User: An arginine on the target, a fluoroacetyl-CoA-specific thioesterase-like domain-containing protein, sits among acidic and aromatic side chains of an antibody Fv. How do mutations in the Fv affect this interface?

Target sequence: MSGPADSQDMPEPERGGPGAPPLEPGAERSDEFEVTGPLLTDVGGTLGAAVLSTPGMIAMMERTCAVLAYEALPEGNATVGFEVCVKHVAGAAEGARCIVRAKLTDIADGRKLFFDVEVAEGDRTIGVGTHQRRVVNVPES

Starting Fv: VH: QVQLVQSGAEVKKPGASVKVSCKASGYTFTLRNMHWVRQAPGQGLEWMGYINPRHGTAKYNEKFRGKATMTSDTSASTAYMELSSLRSDDTAVYYCARDGDVGQGTFYWGQGTTVTVSS VL: DIVMTQSPSTLSASVGDRVTITCKASQDVFDWLAWYQQKPGKAPKLLISDATKLASGVPSRFSGSGSGTEFTLTISSLQPDDFATYFCQQYEEDPLTFGQGTKLEIK

In silico complex, binder last:
């Protein structure tokens, strides 16, 4: 589920051209997100203010990983999420500027992609963990 | 351009060990896992496991844990698979096989190494 | 472990024939299935990946179909070079497993 992070005003992902490097372990991507709209929660009003939700943080991580892969994948391929294992270690207030950093650490069987992920606000760590995505074939349209 | 060149055929007695090598070229050795697959005479293919040369770690099919040891030498772009305590039913062709590129297929294969265990 | 079962074990056919080989998985492998051709004394050669994707340099008379637990390799018009043994392989989960093989013989 990548809906919350899709509300950001970001360019649509584009594939690299024929000369672009293939997807390899060590590839990195960073994206900046503003904590607004569907990224927020107040847990039914119990927090007294809206803050970055855990699902929102995961959505930011997932989108960054998905775009990292998409830009390097052959035409006709995309990824789907398989596993998320993360810790949400600090809050981010409404309007915070957070940076998601993703690093592709391993590829297995030519289809299993393993990522380290981090969300930070300045020097403050908001969340850390891992994410696995699976390469799938998508219809041409 | 990807090439995997394996060491030559081996004839061994029961109880001995053998170490098969697989020298890789045509790509950056640390960017792909190297698998080992065996084929006993007249039989199908069995996946034995792989070495991850980036980390130097191996994952084994449980059937071969304790029997096979997979290692690599990144300075030589070479993967190794060692079989210990050989028995006659270890007689097989042993292939190394590199992970395919994402979206391109599953394996690029070496030529195979025949290991014969006989008394 | 996912068991891959091929049928038939041996198939006799003539040049020009259309043949099919089937592969059944003991559990859902989605489209994470490959087909290989192997000739005596040679390493397996990839024909089909992801159940249906023709590998580079493989003739278009080869095709793959199916998903989930049932898969088919089809050769639309056999050529002399096609007499070999064929294997399916799943790569959905470890341990990776292969079918027992189908030997395609000249009639």
């Amino acid at each position: 589920m990548s809906g919350p992070a899709d509300s950001q005003d970001m360019p649509e992902p584009e594939r690299g051209g024929p000369g672009a490097p293939p997807l390899e372990p060590g590839a990195e991507r960073s994206d900046e997100f503003e904590v607004t709209g569907p990224l927020l929660t107040d847990v039914g009003g119990t927090l007294g203010a809206a803050v970055l939700s855990t699902p929102g943080m995961i959505a930011m991580m997932e989108r960054t990983c998905a775009v990292l892969a998409y830009e390097a994948l052959p035409e006709g391929n995309a990824t789907v999420g398989f596993e998320v294992c993360v810790k949400h270690v600090a809050g981010a207030a409404e309007g915070a500027r957070c940076i998601v950093r993703a690093k592709l650490t391993d590829i297995a069987d030519g289809r299993k992609l393993f990522f380290d992920v981090e969300v930070a606000e300045g020097d403050r760590t908001i969340g850390v963990g891992t994410h696995q995505r699976r390469v799938v074939n998508v219809p041409e349209s | 351009q990807v090439q995997l060149v394996q060491s030559g055929a081996e004839v061994k007695k029961p109880g001995a060990s053998v170490k098969v090598s697989c020298k890789a070229s045509g790509y950056t050795f640390t960017l792909r896992n190297m698998h080992w697959v065996r084929q006993a005479p007249g039989q199908g293919l069995e996946w034995m496991g792989y070495i991850n040369p980036r980390h130097g770690t191996a994952k084994y099919n449980e059937k071969f844990r304790g029997k096979a040891t997979m290692t690599s030498d990144t300075s030589a772009s070479t993967a190794y698979m060692e079989l210990s305590s050989l028995r006659s039913d270890d007689t097989a062709v042993y292939y190394c096989a590199r992970d395919g590129d994402v979206g391109q297929g599953t394996f690029y294969w070496g030529q195979g190494t025949t290991v014969t265990v006989s008394s | 472990d996912i068991v891959m079962t091929q049928s038939p074990s041996t198939l006799s056919a003539s040049v020009g024939d259309r043949v099919t080989i089937t592969c059944k998985a003991s559990q859902d492998v989605f489209d994470w299935l490959a087909w290989y051709q192997q000739k005596p004394g040679k390493a397996p050669k990839l024909l089909i990946s992801d159940a249906t994707k023709l590998a580079s340099g493989v003739p278009s008379r080869f095709s793959g179909s199916g998903s989930g637990t049932e898969f088919t390799l089809t050769i639309s018009s056999l050529q002399p070079d096609d007499f070999a043994t064929y294997f399916c392989q799943q790569y959905e989960e470890d341990p990776l497993t292969f079918g027992q093989g189908t030997k395609l013989e000249i009639k």

Advisor: That arginine is target R111, which forms salt bridges with light D31 and D50 and lies against light W32 and Y91. Nearby, light E92 pairs with target R134, while heavy N52 and H55 hydrogen-bond to target D106. Numbering runs sequentially along each chain, without an antibody scheme.

All structures and binding changes here are computed, and none is confirmed by measurement. Each design builds on the template, meaning the best design so far.

User: Does heavy L31P + light D94N make the Fv bind better?

Advisor: No, it is predicted to bind worse. In the template, heavy L31 in CDR-H1 rests against target E24, and light D94 in CDR-L3 sits near the like-charged target D109. Asparagine should ease that repulsion, while proline may distort the heavy loop. The design has no reliable modelled pose, however, and the two effects cannot be separated. The starting Fv remains the template.

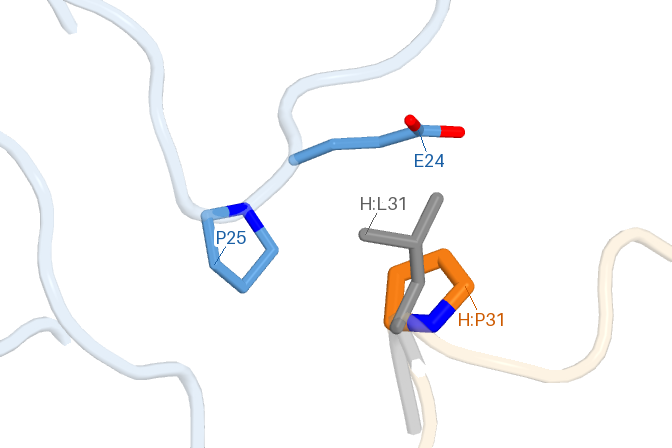
Heavy L31P beside target E24 and P25, with the old side chain gray, the new one orange and target residues blue. Throughout, dashed lines are the polar contacts of just the one model drawn; the text counts only contacts that most of the models share.

User: Can I order heavy R32E without worrying about losing binding?

Advisor: No, predicted binding drops sharply. Heavy R32 in CDR-H1 only grazes target E24 and P25, and the mutant cannot be placed with confidence. Reversing the charge probably sets up repulsion with target E24, so even a marginal contact may be sensitive to charge. The template keeps its arginine.

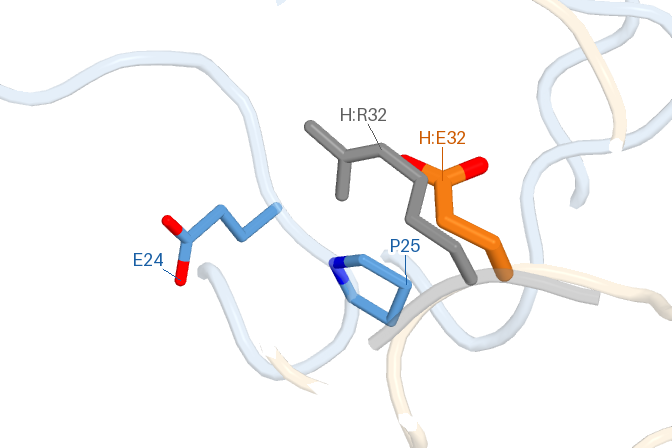
Heavy R32E with target E24 and P25.

User: If heavy R32Y + light W32I were adopted, would it be worth keeping?

Advisor: Not especially; computed binding barely changes, so the template stays. Heavy Y32 gives up the arginine's faint contacts and makes no lasting ones. In CDR-L1, light I32 still lies against target R111 but loses the tryptophan's contact with target R134. Both large side chains seem replaceable, although one mutation could be offsetting the other.

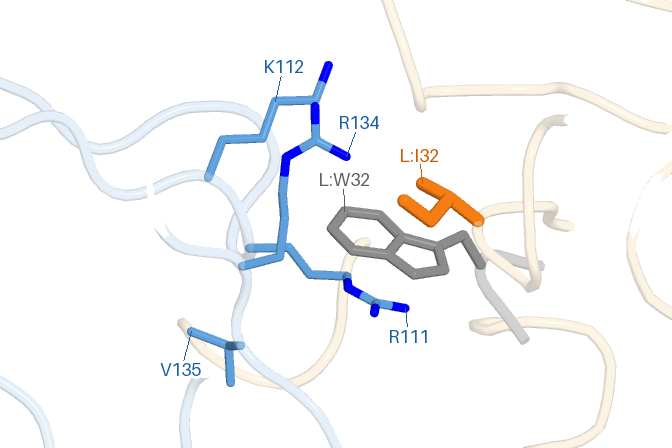
Light W32I with target R111, K112, R134 and V135.

User: Does light E92Q + E93Q improve binding?

Advisor: No, modelled binding is weaker. In CDR-L3, light E92 forms a salt bridge with target R134 and a backbone hydrogen bond to target K112, which light E93 just brushes. Glutamines preserve size but remove charge, plausibly reducing attraction to this basic patch. No dependable pose is available to check that, and neither mutation is kept.

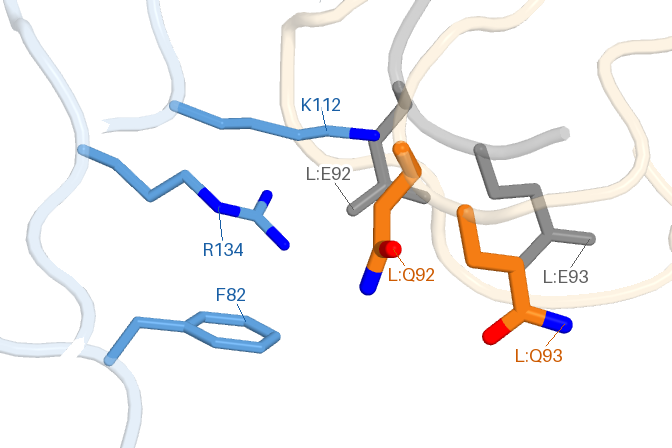
Light E92Q + E93Q with target F82, K112 and R134.

User: Can I order light L96R without risking binding?

Advisor: No, binding is expected to fall. Light L96 in CDR-L3 sits against target D109. An arginine might seem a natural partner for that aspartate, but the design's placement is uncertain and offers no evidence of a salt bridge. The longer, charged side chain may not fit, or may be repelled by target K112. Leucine stays.

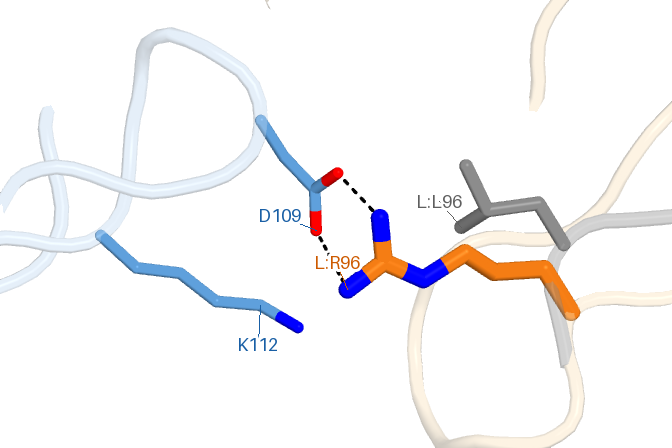
Light L96R with target D109 and K112.

User: Would heavy D101S + light D50E be worth keeping?

Advisor: Not especially; predicted binding is about the same, and the template is unchanged. In CDR-H3, heavy D101S removes only a glancing contact with target G110. In CDR-L2, light D50E loses a salt bridge to target R111 and a hydrogen bond to target N137, leaving the glutamate skimming target N77 and N137. Meanwhile, light E92 switches its salt bridge from target R134 to R111, which may partly compensate.

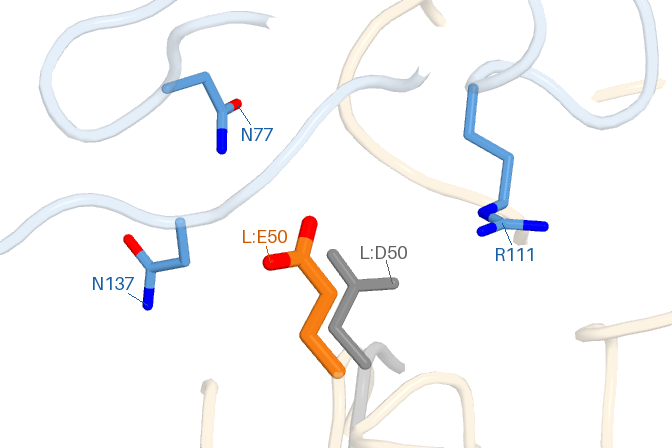
Light D50E with target N77, R111 and N137.

User: Does light E93F + D94T give better binding?

Advisor: No, the prediction is far worse. In the template, light E93 lies at the fringe of target K112, and light D94 is close to target D109. The new contacts cannot be read reliably. Removing acids beside a basic patch, or adding a bulky ring, may outweigh any relief of repulsion. Both designs that replace light D94 fare worse, but neither isolates it. The template stands.

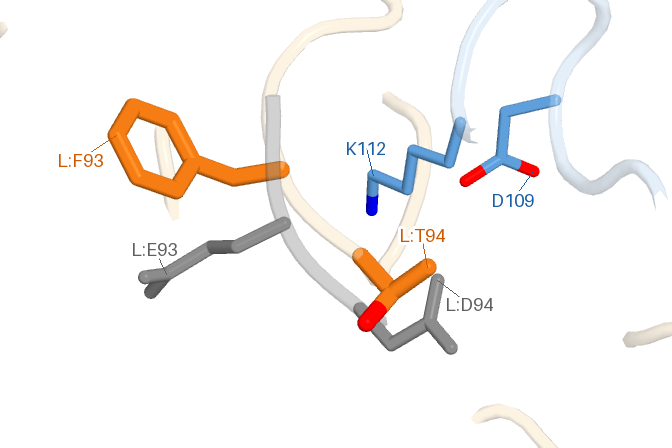
Light E93F + D94T with target D109 and K112.

User: Can I order light L33F + Y91A and expect binding to hold?

Advisor: No, computed binding declines, and no convincing pose emerges. Light Y91 in CDR-L3 lies against target R111, and alanine removes the ring that supplies this surface. Light L33 in CDR-L1 has no persistent target contact, but phenylalanine could crowd the loop's interior. Either could be responsible, and neither is carried forward.

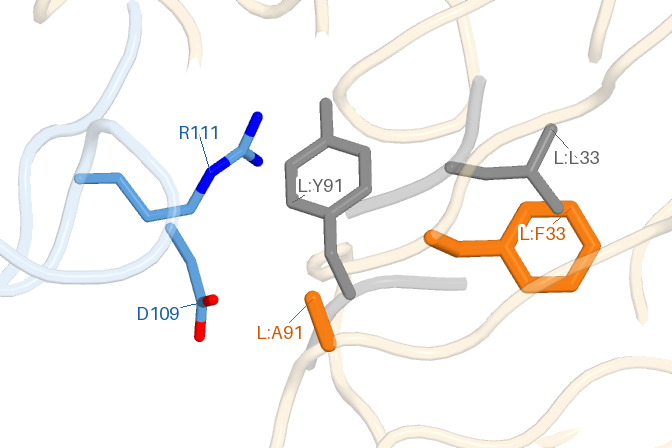
Light L33F + Y91A with target D109 and R111.

User: If light W32Y were adopted, would it be worth keeping?

Advisor: Yes, predicted binding improves, and this design becomes the template. Tyrosine preserves the tryptophan's packing against target R111 and R134 and adds a hydrogen bond to R134. Light Y91 also gains contact with target D109 and a backbone hydrogen bond to target K112. Aromatic rings suit arginine's flat, charged end, and the smaller ring may let the neighboring loop settle closer.

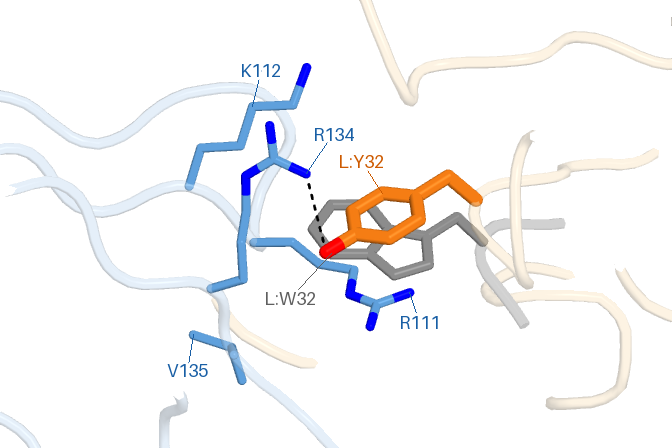
Light W32Y with target R111, K112, R134 and V135.

User: Does heavy R32Y + light E92A bind the target better?

Advisor: No, it is modelled to bind worse. In this template, heavy R32 forms a salt bridge with target E24, whereas tyrosine finds no stable partner. Light A92 retains the backbone hydrogen bond to target K112 but loses the salt bridge to target R134. Heavy V102 also loses contact with target V135. The missing charge pairs are a likely cause, though their shares are unknown. The template is retained.

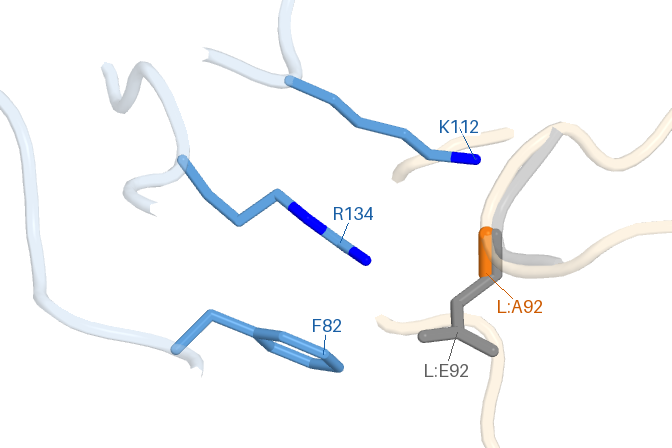
Light E92A with target F82, K112 and R134.

User: Can I order light D31A + E92L without losing binding?

Advisor: No, a large loss is predicted, so both are left out. Light D31 in CDR-L1 pairs with target R111, and light E92 with target R134. The design has no trustworthy pose, but neither alanine nor leucine can form a salt bridge. Taking an acidic partner from both arginines at once probably explains the size of the drop.

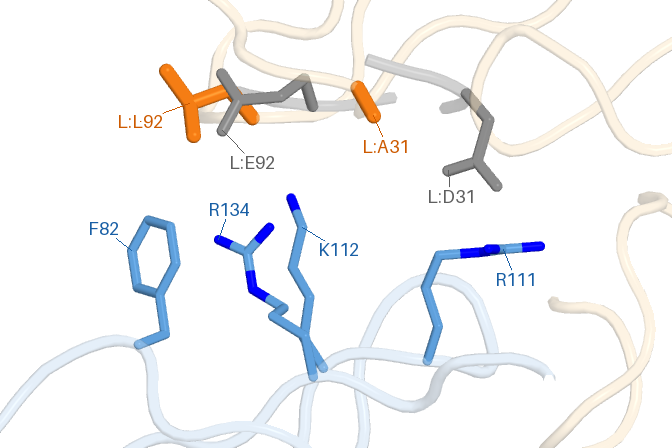
Light D31A + E92L with target F82, R111, K112 and R134.

User: Would heavy L31N + light Y32F be worth adopting?

Advisor: Yes, computed binding improves, and both enter the template. Heavy N31 rests against target E24 and P25 as leucine does, and its amide may better suit the glutamate. Light F32 loses the hydrogen bond to target R134 but now touches target K112 as well as R111 and R134. That hydrogen bond appears dispensable here, although neither mutation can be credited alone.

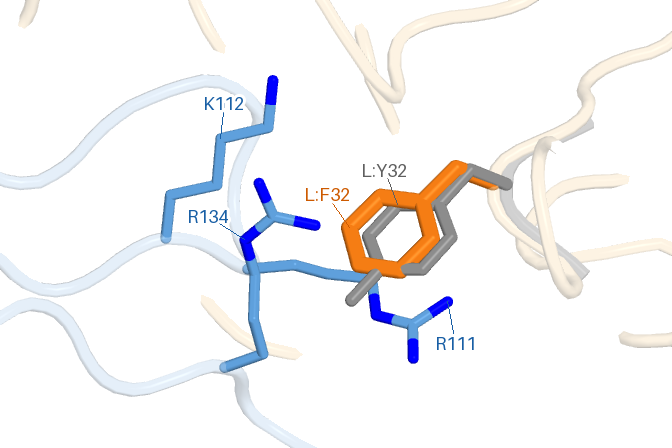
Light Y32F with target R111, K112 and R134.

User: Does heavy V102Q strengthen binding?

Advisor: No, predicted binding is far weaker. Heavy V102 in CDR-H3 nestles against target I107 and V135, a hydrophobic spot in a highly charged site. Glutamine is longer and polar, so it probably fits poorly, although the mutant's position on the target is unresolved. The template keeps valine.

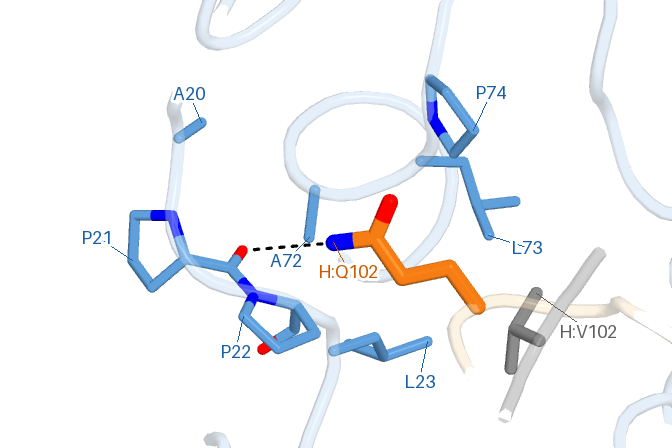
Heavy V102Q with target residues including P22, L23, L73 and P74.

User: Can I order heavy T106G + light F32Y without worrying about binding?

Advisor: Yes, binding is expected to improve, making this the template. Light Y32 keeps the ring's contacts with target R111, K112 and R134 and restores the hydrogen bond to R134. Heavy position 106 in CDR-H3 has no consistent target contact as threonine or glycine, so any effect may come through loop shape. Elsewhere, heavy N31 gains a hydrogen bond to target E24, while heavy D99 and V102 lose contact with target A108 and V135, respectively. These mixed changes do not show which mutation drives the gain.

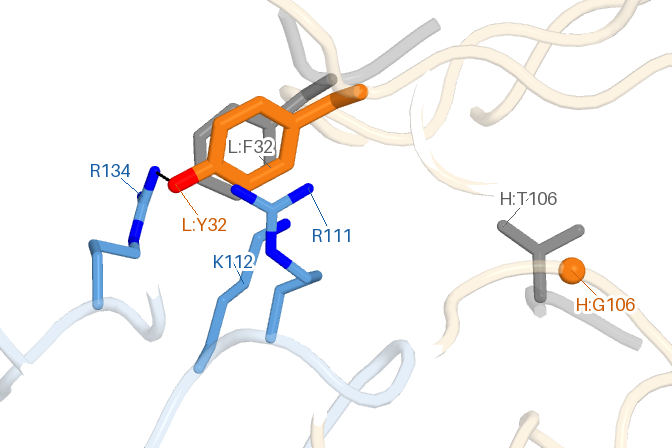
Heavy T106G + light F32Y with target R111, K112 and R134.

User: Which design is best overall, and what does this target want from a binder?

Advisor: The best is the current template, which differs from the start by heavy L31N + heavy T106G + light W32Y. Its predicted binding is far better than the starting Fv's, with moderate confidence in the modelled interface.

Its sequence: VH: QVQLVQSGAEVKKPGASVKVSCKASGYTFTNRNMHWVRQAPGQGLEWMGYINPRHGTAKYNEKFRGKATMTSDTSASTAYMELSSLRSDDTAVYYCARDGDVGQGGFYWGQGTTVTVSS VL: DIVMTQSPSTLSASVGDRVTITCKASQDVFDYLAWYQQKPGKAPKLLISDATKLASGVPSRFSGSGSGTEFTLTISSLQPDDFATYFCQQYEEDPLTFGQGTKLEIK

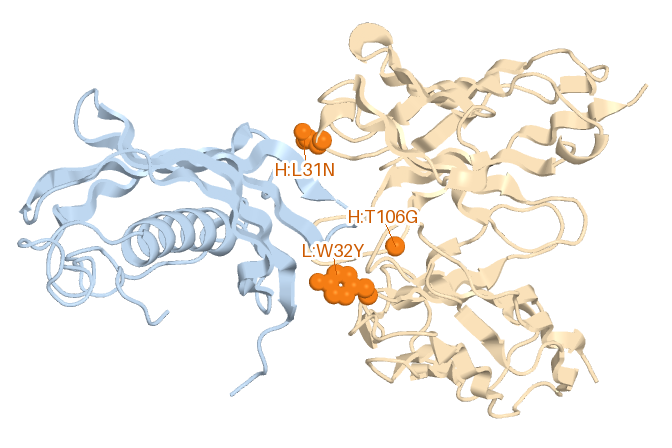
The whole final complex, with the target pale blue, the Fv pale orange and side chains that differ from the start as orange spheres.

The predictions favor acids and aromatic rings around target R111, K112 and R134. Light D31, D50 and E92 supply the salt bridges, and the best designs carry tyrosine or phenylalanine at light position 32, with light Y91 retained nearby. On the heavy chain, they favor the small hydrophobic V102 against target I107, and the polar N31 and positive R32 beside target E24. Heavy N52 and H55 hydrogen-bond to target D106 but are never varied, and heavy G106 appears only alongside another mutation.

The predictions disfavor an acid at heavy position 32, glutamine at heavy position 102 and arginine at light position 96. They also argue against stripping acids from CDR-L1 and CDR-L3, although that evidence comes entirely from paired mutations.